# Antibody Fv substitutions against an iron-molybdenum cofactor biosynthesis domain

The surface covered by this antibody Fv combined a basic loop, a glycine-rich loop and neighbouring stretches of helix. It belonged to a bacterial dinitrogenase iron-molybdenum cofactor biosynthesis domain-containing protein.

Target sequence: MKIFIAGKGKSLNEMVDDRFARCGYFVTYDTEKRDIVSFEENPYKEGTGGVGVKVANYIINNGFEAAIGPEPGPNSANILKEAGIKVYVFHGHIQDAVESFLKENEK

Starting Fv: VH: QVQLLQSGAELVRPGASVTLSCKASGYTFTDYAIHWVKQTPVRGLDWIGAFYPGIGYTASNQKVKGRAILTADKSSSTAYMELRSLTSEDSAVYYCTRDELYDGSYVWGTGTTVTVSS VL: DVLMTQTPLSLPVSLGGQASISCRSSQSLLDSDDDNELEWYLQKPGQSPKLLIYKASDRASGVPDRFSGSGSGTDFTLKISRVETEDLGVYYCFQLFLIPYTFGGGTKLEIK

The predicted pose of the binder on its target:
Amino acid sequence: MKIFIAGKGKSLNEMVDDRFARCGYFVTYDTEKRDIVSFEENPYKEGTGGVGVKVANYIINNGFEAAIGPEPGPNSANILKEAGIKVYVFHGHIQDAVESFLKENEK
Amino acid sequence: QVQLLQSGAELVRPGASVTLSCKASGYTFTDYAIHWVKQTPVRGLDWIGAFYPGIGYTASNQKVKGRAILTADKSSSTAYMELRSLTSEDSAVYYCTRDELYDGSYVWGTGTTVTVSS
Amino acid sequence: DVLMTQTPLSLPVSLGGQASISCRSSQSLLDSDDDNELEWYLQKPGQSPKLLIYKASDRASGVPDRFSGSGSGTDFTLKISRVETEDLGVYYCFQLFLIPYTFGGGTKLEIK
Repeated sequence: MKIFIAGKGKSLNEMVDDRFARCGYFVTYDTEKRDIVSFEENPYKEGTGGVGVKVANYIINNGFEAAIGPEPGPNSANILKEAGIKVYVFHGHIQDAVESFLKENEK
Repeated sequence: QVQLLQSGAELVRPGASVTLSCKASGYTFTDYAIHWVKQTPVRGLDWIGAFYPGIGYTASNQKVKGRAILTADKSSSTAYMELRSLTSEDSAVYYCTRDELYDGSYVWGTGTTVTVSS
Repeated sequence: DVLMTQTPLSLPVSLGGQASISCRSSQSLLDSDDDNELEWYLQKPGQSPKLLIYKASDRASGVPDRFSGSGSGTDFTLKISRVETEDLGVYYCFQLFLIPYTFGGGTKLEIK
């Protein structure tokens, strides 16, 4: 399963960002590989507006099944909910967010 | 460079349907949403809805939900809005616009005038 | 839906004068990133609307610095100093915080 993480930087030691749609990096975690497969600089972080919709579209279009980040804005939340993509709210290091997600989803 | 070419004026009867087109060029069509905006002298600008060609997602104003069908043809890079059950209140200029991605620019079509005659 | 209330509806101004347009939203437009999802547009006669201001205060490319946006949350203002003939038209505020997106009712800027 591919997991989207709203990251502040491009390492597991970096934090989950405080901003969902304007996060620094789009981080891709693969639960089957049990590894981060990419860090991509967020192309929408400096957008003029409506970025929550744009990031939700990115998440859906790239086949992510879940997201980890801060609380998303109302448009991101609604669009992801309609697509069946659960958002796991987490504050802390990316490594810890992955570990917490895996524990919750092993049940 | 980036252009949105809108279909020509429409004269239609009440109760009929109309389909407006918006042909995009100069960018990757699936990377951006197309928004539709209605304009009348009395009410000014009204956002109707948006269609996201990359994922087929539609959002719309509740006033036109069920009457406005937003679609696109990826092969021709063309967005469509079908308005059904037309009344005189649907007489307006309809714009399509592409939302911004990286460069801070918005692109607007030139508008399509729809006249619903009794 | 977010209601956008724009005042005044009509704003006569002298050339070289100043104009101030108010826009109030029925709920805060401040997103989780502390950005106000509020834009200002100008529609000149016979033209499509053009973006002037985004994020309540940031000028779009090519917009002169005599246009300034301010405010946060629910109360927003567009100010135009040294009004010129090319500034005449209808100004709209627009919220993109919550779908459905909504425009204000417009303010027609015209010569006294």

Numbering is sequential along each chain and follows no antibody scheme. At the start, the heavy chain lay mainly along the target between Pro43 and Asn61, while the light chain reached Arg19, Arg22, Thr48 to Gly50, Pro74 and Asn75. No experiments back these structures or binding outcomes; all are computed predictions.

## Round 1: light-chain Leu98Thr

Leu98Thr was annotated as affinity-reducing in the prediction. The CDR-L3 leucine had rested against target Pro74, and the variant could not be placed reliably. A shorter, β-branched side chain may have reached the proline ring less well.

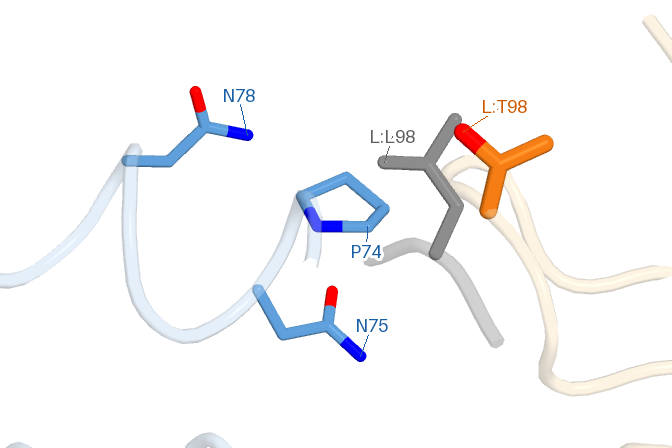
Light-chain Leu98Thr, with the old side chain in gray, the new one in orange, and target Pro74, Asn75 and Asn78 in blue. Throughout, dashed lines are the polar contacts of just the one model drawn; the text follows the consensus of the predictions, so the two can differ.

## Round 2: light-chain Leu96Phe

In silico, the Leu96Phe variant's affinity declined relative to the current lead. The leucine had lain against target Gly49 and Gly50, and no dependable pose emerged with phenylalanine. Glycines let a partner approach the backbone closely, possibly leaving too little room for a rigid ring.

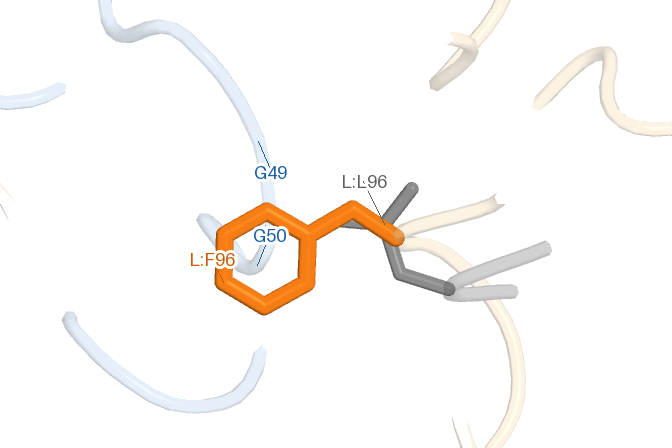
Light-chain Leu96Phe beside target Gly49 and Gly50.

## Round 3: heavy-chain Ile55Val

Against the current lead, Ile55Val likely tied on predicted binding. In CDR-H2, valine kept the isoleucine's contacts with target Ile60 and Asn61 but lost Asn57, and some light-chain contact with target Arg22 also went. The extra methyl group apparently mattered little, and the lead stayed unchanged.

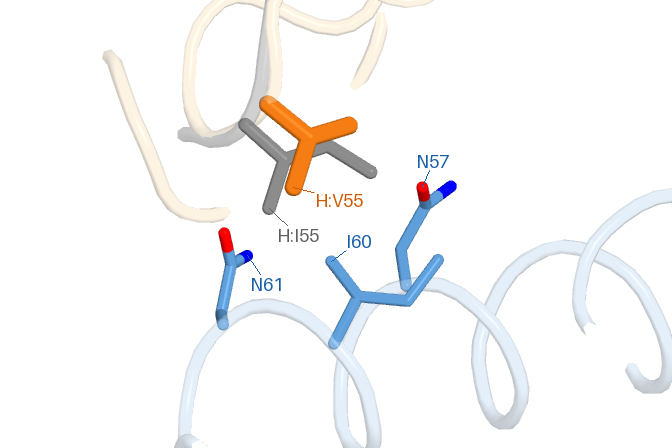
Heavy-chain Ile55Val with target Asn57, Ile60 and Asn61.

## Round 4: heavy-chain Tyr57Ala

Tyr57Ala left predicted affinity diminished versus the current lead. The tyrosine had leaned on target Ile79, whereas the alanine variant had no trustworthy placement. Removing the ring probably took away useful cover for this hydrophobic spot.

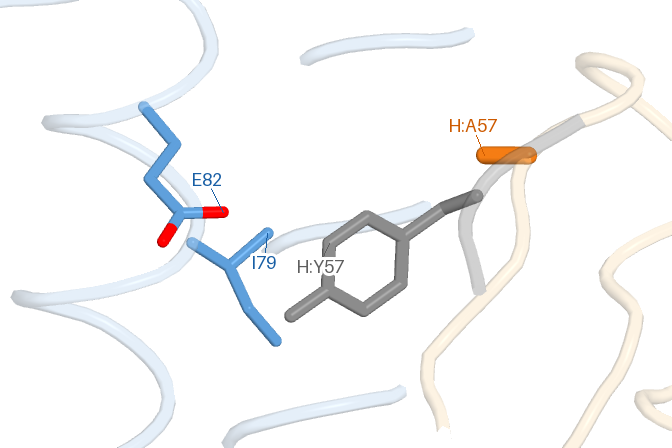
Heavy-chain Tyr57Ala near target Ile79 and Glu82.

## Round 5: heavy-chain Tyr106Met, light-chain Asp33Leu and Glu37Gln

This combination was predicted to be affinity-reducing. Heavy-chain Tyr106 had hydrogen-bonded to target Thr48, and light-chain Glu37 to the backbone of target Gly50. Light-chain Asp33 had touched target Arg19 and formed a salt bridge with Arg22. No reliable pose was found. Losing polar partners and negative charge was a plausible cause, but no single substitution could be blamed.

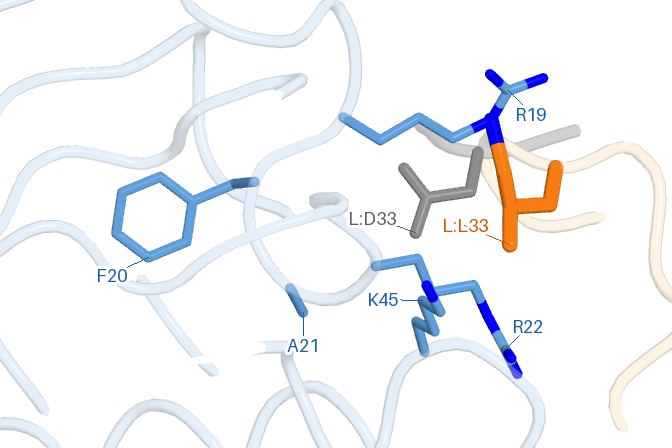
Light-chain Asp33Leu with target Arg19, Phe20, Ala21, Arg22 and Lys45.

## Round 6: light-chain Asp33Asn

With Asp33Asn, computed affinity fell below that of the current lead. The aspartate had held target Arg22 through a salt bridge and a hydrogen bond to its backbone; the variant's binding geometry was uncertain. Since asparagine is similar in size but neutral, the charge probably mattered.

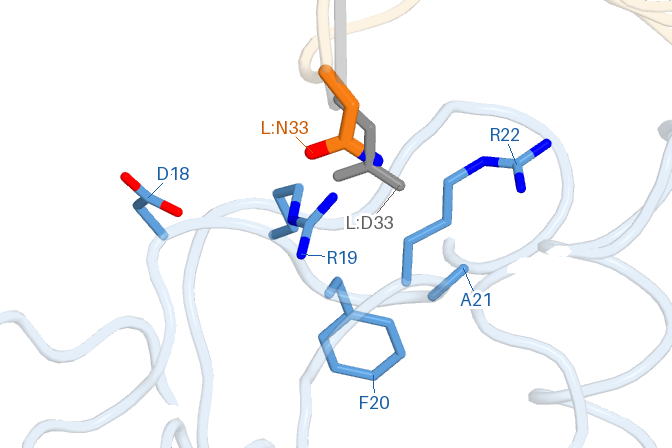
Light-chain Asp33Asn beside the target loop from Asp18 to Arg22.

## Round 7: light-chain Glu37Tyr

Glu37Tyr likely lost to the current lead on modelled binding. The glutamate had accepted a hydrogen bond from the backbone of target Gly50, and the variant yielded no convincing complex. A bulky, neutral ring may have been a poor replacement for a carboxylate beside this loop.

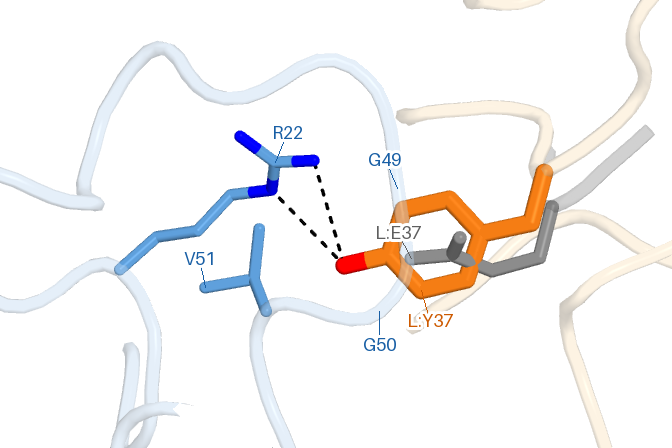
Light-chain Glu37Tyr with target Arg22, Gly49, Gly50 and Val51.

## Round 8: heavy-chain Tyr102Ile

Tyr102Ile greatly improved predicted affinity over the current lead and was carried forward. The CDR-H3 tyrosine had touched target Pro43, whereas isoleucine made no lasting target contact, and the pose shifted.

Heavy-chain Tyr52 exchanged target Asn57 for Lys54, and heavy-chain Tyr57 gained target Val53 and Asn57. Packing was lost between heavy-chain Ile55 and target Ile60, and between heavy-chain Glu100 and target Thr48. The benefit seemed indirect: removing the ring may have let the Fv settle more favorably against the helix.

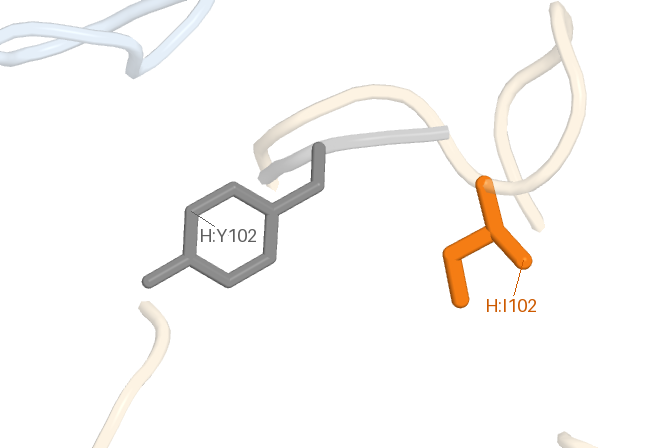
Heavy-chain Tyr102Ile, with the old binder laid onto the new pose and no target residue near enough to draw.

## Round 9: heavy-chain Ile55Leu

The prediction marked Ile55Leu as affinity-enhancing, and the variant became the lead. In the shifted pose, isoleucine had packed against target Asn57. Leucine kept that contact, added Lys54 and hydrogen-bonded through its own backbone to Asn61. Branching farther from the backbone probably fitted this helix face better.

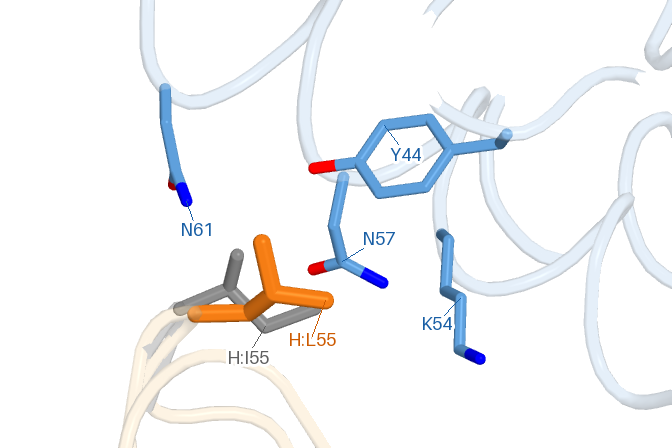
Heavy-chain Ile55Leu among target Tyr44, Lys54, Asn57 and Asn61.

## Round 10: heavy-chain Asp99Tyr

In silico, the Asp99Tyr variant's affinity dropped sharply relative to the current lead. The aspartate had by now formed a salt bridge with target Lys54, and the tyrosine variant could not be positioned with confidence. Lost charge pairing, added bulk or both could have been responsible.

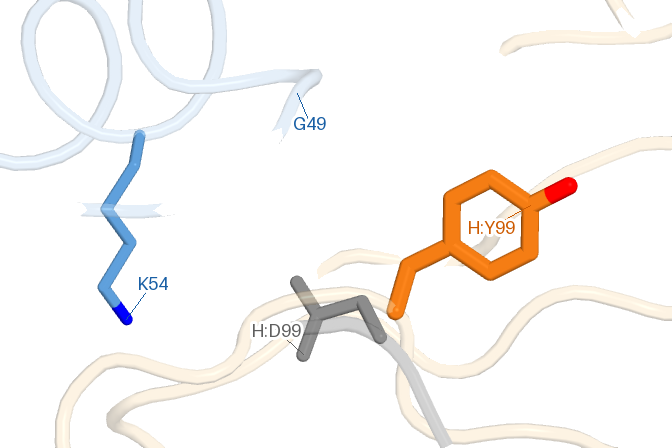
Heavy-chain Asp99Tyr near target Gly49 and Lys54.

## Round 11: heavy-chain Tyr57Ser

Against the current lead, Tyr57Ser was expected to lose on binding. Tyrosine had spanned target Val53, Asn57 and Ile79, while serine reached only Asn57, with a hydrogen bond. Heavy-chain Leu55 also traded target Asn57 for Tyr58. As with alanine, a small side chain apparently could not replace the ring's hydrophobic coverage.

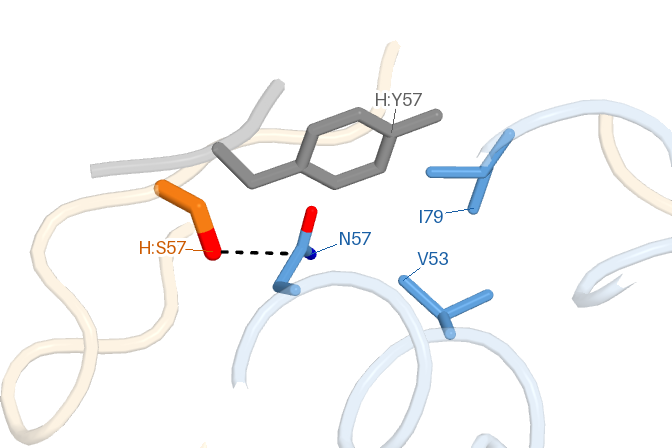
Heavy-chain Tyr57Ser with target Val53, Asn57 and Ile79.

## Round 12: heavy-chain Asp99Leu and Glu100Asp, light-chain Asp33Thr

Together, these left predicted affinity greatly diminished versus the current lead. Heavy-chain Leu99 lost the salt bridge to target Lys54 and only grazed Thr48 and Gly49. Heavy-chain Asp100 still paired with Lys54 but lacked the longer glutamate's contact with target Gly47 and hydrogen bonds to Thr48.

Light-chain Thr33 stayed against target Arg19, without the aspartate's salt bridges to Arg19 and Arg22. These polar losses probably added up, though their shares could not be separated.

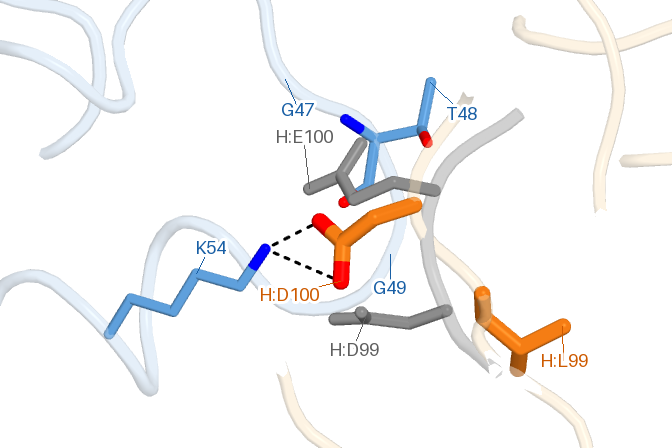
Heavy-chain Glu100Asp and Asp99Leu with target Gly47, Thr48, Gly49 and Lys54.

## Round 13: light-chain Ser32Asn, Asp33Glu and Leu98Gln

This set was annotated as affinity-enhancing in the modelling, and all three substitutions were kept. Asn32 hydrogen-bonded to the backbone of target Glu71, where serine had had no stable partner. Glu33 gave up the aspartate's salt bridges but hydrogen-bonded to the backbones of target Phe20, Ala21 and Gly73, packed against the first two, and bonded through its own backbone to Arg19. Gln98 touched target Pro74, as leucine had.

Target Arg22 gained a salt bridge with light-chain Glu37, although it also came near the like-charged light-chain Lys55. Longer CDR-L1 side chains may have reached exposed backbone more easily, but the round isolated no single substitution.

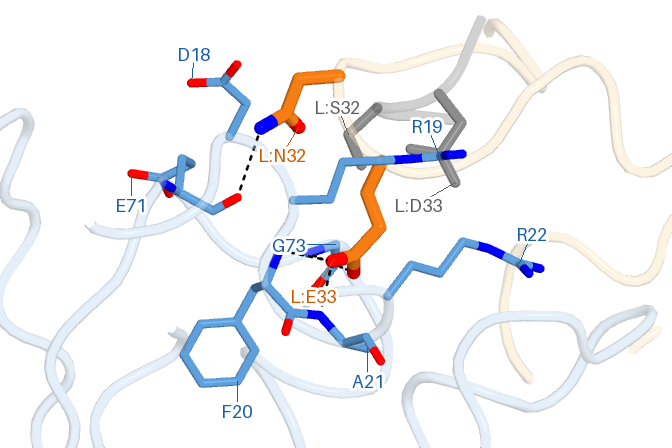
Light-chain Asp33Glu and Ser32Asn with target Asp18 to Arg22, Glu71 and Gly73, the old binder laid onto the new pose.

## Round 14: heavy-chain Leu55Thr

The Leu55Thr variant's computed affinity fell far below that of the current lead. Threonine hydrogen-bonded to target Asn57 and touched Ile60 and Asn61, but lost leucine's packing against Lys54 and the backbone bond to Asn61. Lys54 also lost its contact with heavy-chain Tyr52 and its salt bridge with heavy-chain Asp99. Leucine may therefore have helped organize the interface around this lysine.

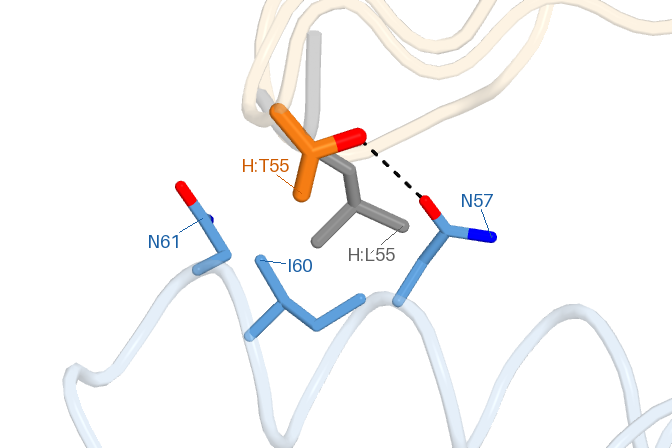
Heavy-chain Leu55Thr with target Asn57, Ile60 and Asn61, the old binder superimposed on the new pose.

## Round 15: light-chain Glu39Asp

Glu39Asp likely tied with the current lead on predicted binding and was not adopted. Neither acid made a persistent target contact, which probably explained why shortening the side chain changed little.

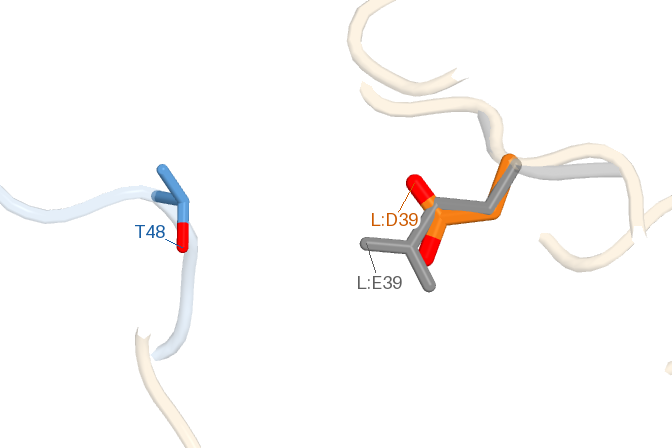
Light-chain Glu39Asp with target Thr48.

## Round 16: light-chain Ile99Ser

With Ile99Ser, modelled affinity was much diminished versus the current lead. Serine preserved the hydrogen bond from its backbone to target Asn75 but lost isoleucine's packing there. Heavy-chain Leu55 also lost its bond to target Asn61, and light-chain Glu33 its packing against target Phe20. The nonpolar side chain seemed to help seat the wider interface.

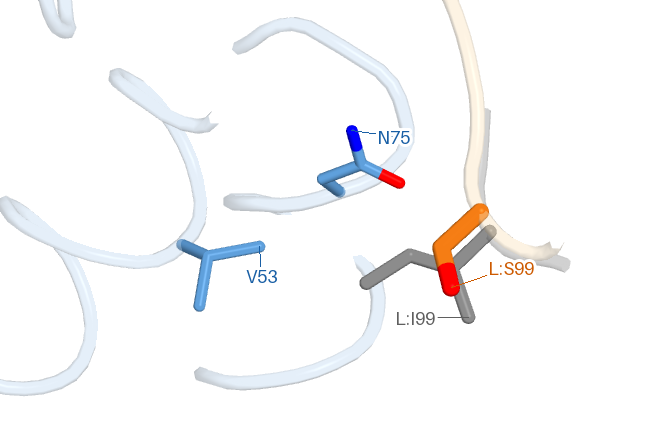
Light-chain Ile99Ser near target Val53 and Asn75.

## Round 17: light-chain Asn32Leu

Asn32Leu was predicted to be strongly affinity-reducing. Asparagine had hydrogen-bonded to the backbone of target Glu71, while leucine found no consistent contact. Because the two are close in size, the result suggested that the polar amide was what counted.

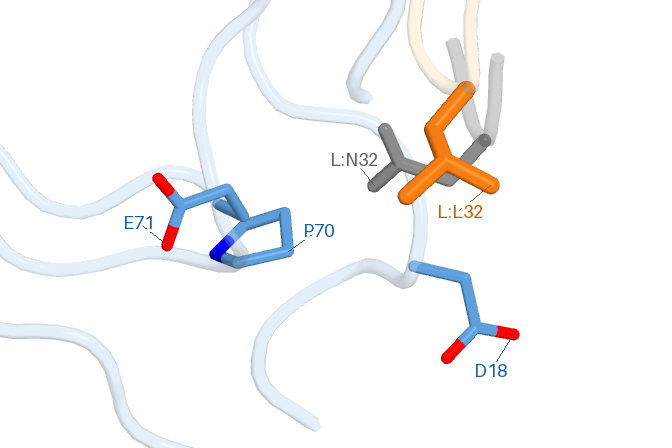
Light-chain Asn32Leu with target Asp18, Pro70 and Glu71.

## Round 18: heavy-chain Tyr52Ser

In silico, affinity declined with Tyr52Ser relative to the current lead. The ring had covered target Val53 and Lys54, and serine held neither. Heavy-chain Tyr57 also left target Ile79, heavy-chain Leu55 lost its bond to target Asn61, and light-chain Glu33 stopped packing against target Phe20. The tyrosine probably supported contacts beyond its own.

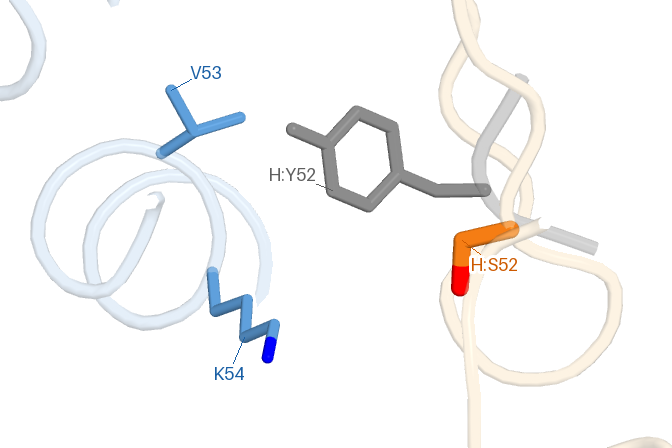
Heavy-chain Tyr52Ser beside target Val53 and Lys54.

## The final design

The best design was the lead from round 13, with heavy-chain Ile55Leu and Tyr102Ile and light-chain Ser32Asn, Asp33Glu and Leu98Gln. It was predicted to bind far better than the starting Fv, and its interface was modelled with confidence.

Final Fv: VH: QVQLLQSGAELVRPGASVTLSCKASGYTFTDYAIHWVKQTPVRGLDWIGAFYPGLGYTASNQKVKGRAILTADKSSSTAYMELRSLTSEDSAVYYCTRDELIDGSYVWGTGTTVTVSS VL: DVLMTQTPLSLPVSLGGQASISCRSSQSLLDNEDDNELEWYLQKPGQSPKLLIYKASDRASGVPDRFSGSGSGTDFTLKISRVETEDLGVYYCFQLFQIPYTFGGGTKLEIK

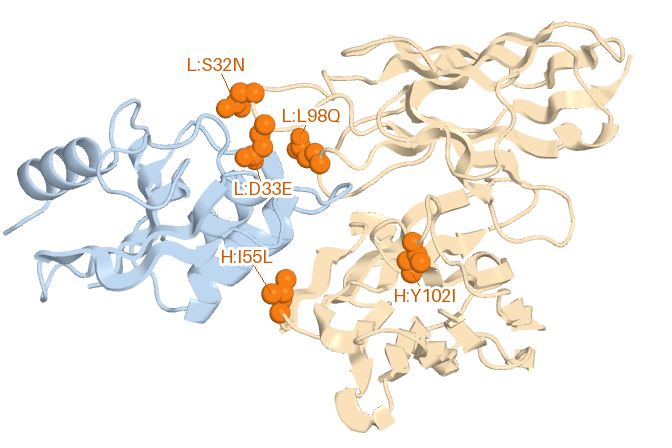
The whole final complex, with the target in pale blue, the binder in pale orange and side chains that differ from the start as orange spheres.

## What this target wants from a binder

On the heavy chain, the predictions favored aromatic rings at 52 and 57 and leucine at 55, together covering target Val53, Lys54, Asn57 and Ile79. They also favored keeping the acids Asp99 and Glu100 around target Lys54. At heavy-chain 102, isoleucine was preferred to tyrosine, apparently through its effect on the pose.

On the light chain, the favored design used Asn32 and Glu33 to hydrogen-bond to target loop backbone, with Asp34 and Glu37 pairing with target Arg22. Light-chain Leu96 fitted against target Gly49, while Phe97, Gln98 and Ile99 covered target Pro74 and Asn75. Glu33 and Gln98 were never tested as single substitutions.

The predictions argued against neutralizing the acids that faced target arginines and Lys54, and against putting rings beside the glycine-rich loop. They also disfavored threonine at heavy-chain 55 or light-chain 98, leucine at light-chain 32, and shrinking large packing residues to serine or alanine, even where a hydrogen bond was kept or gained.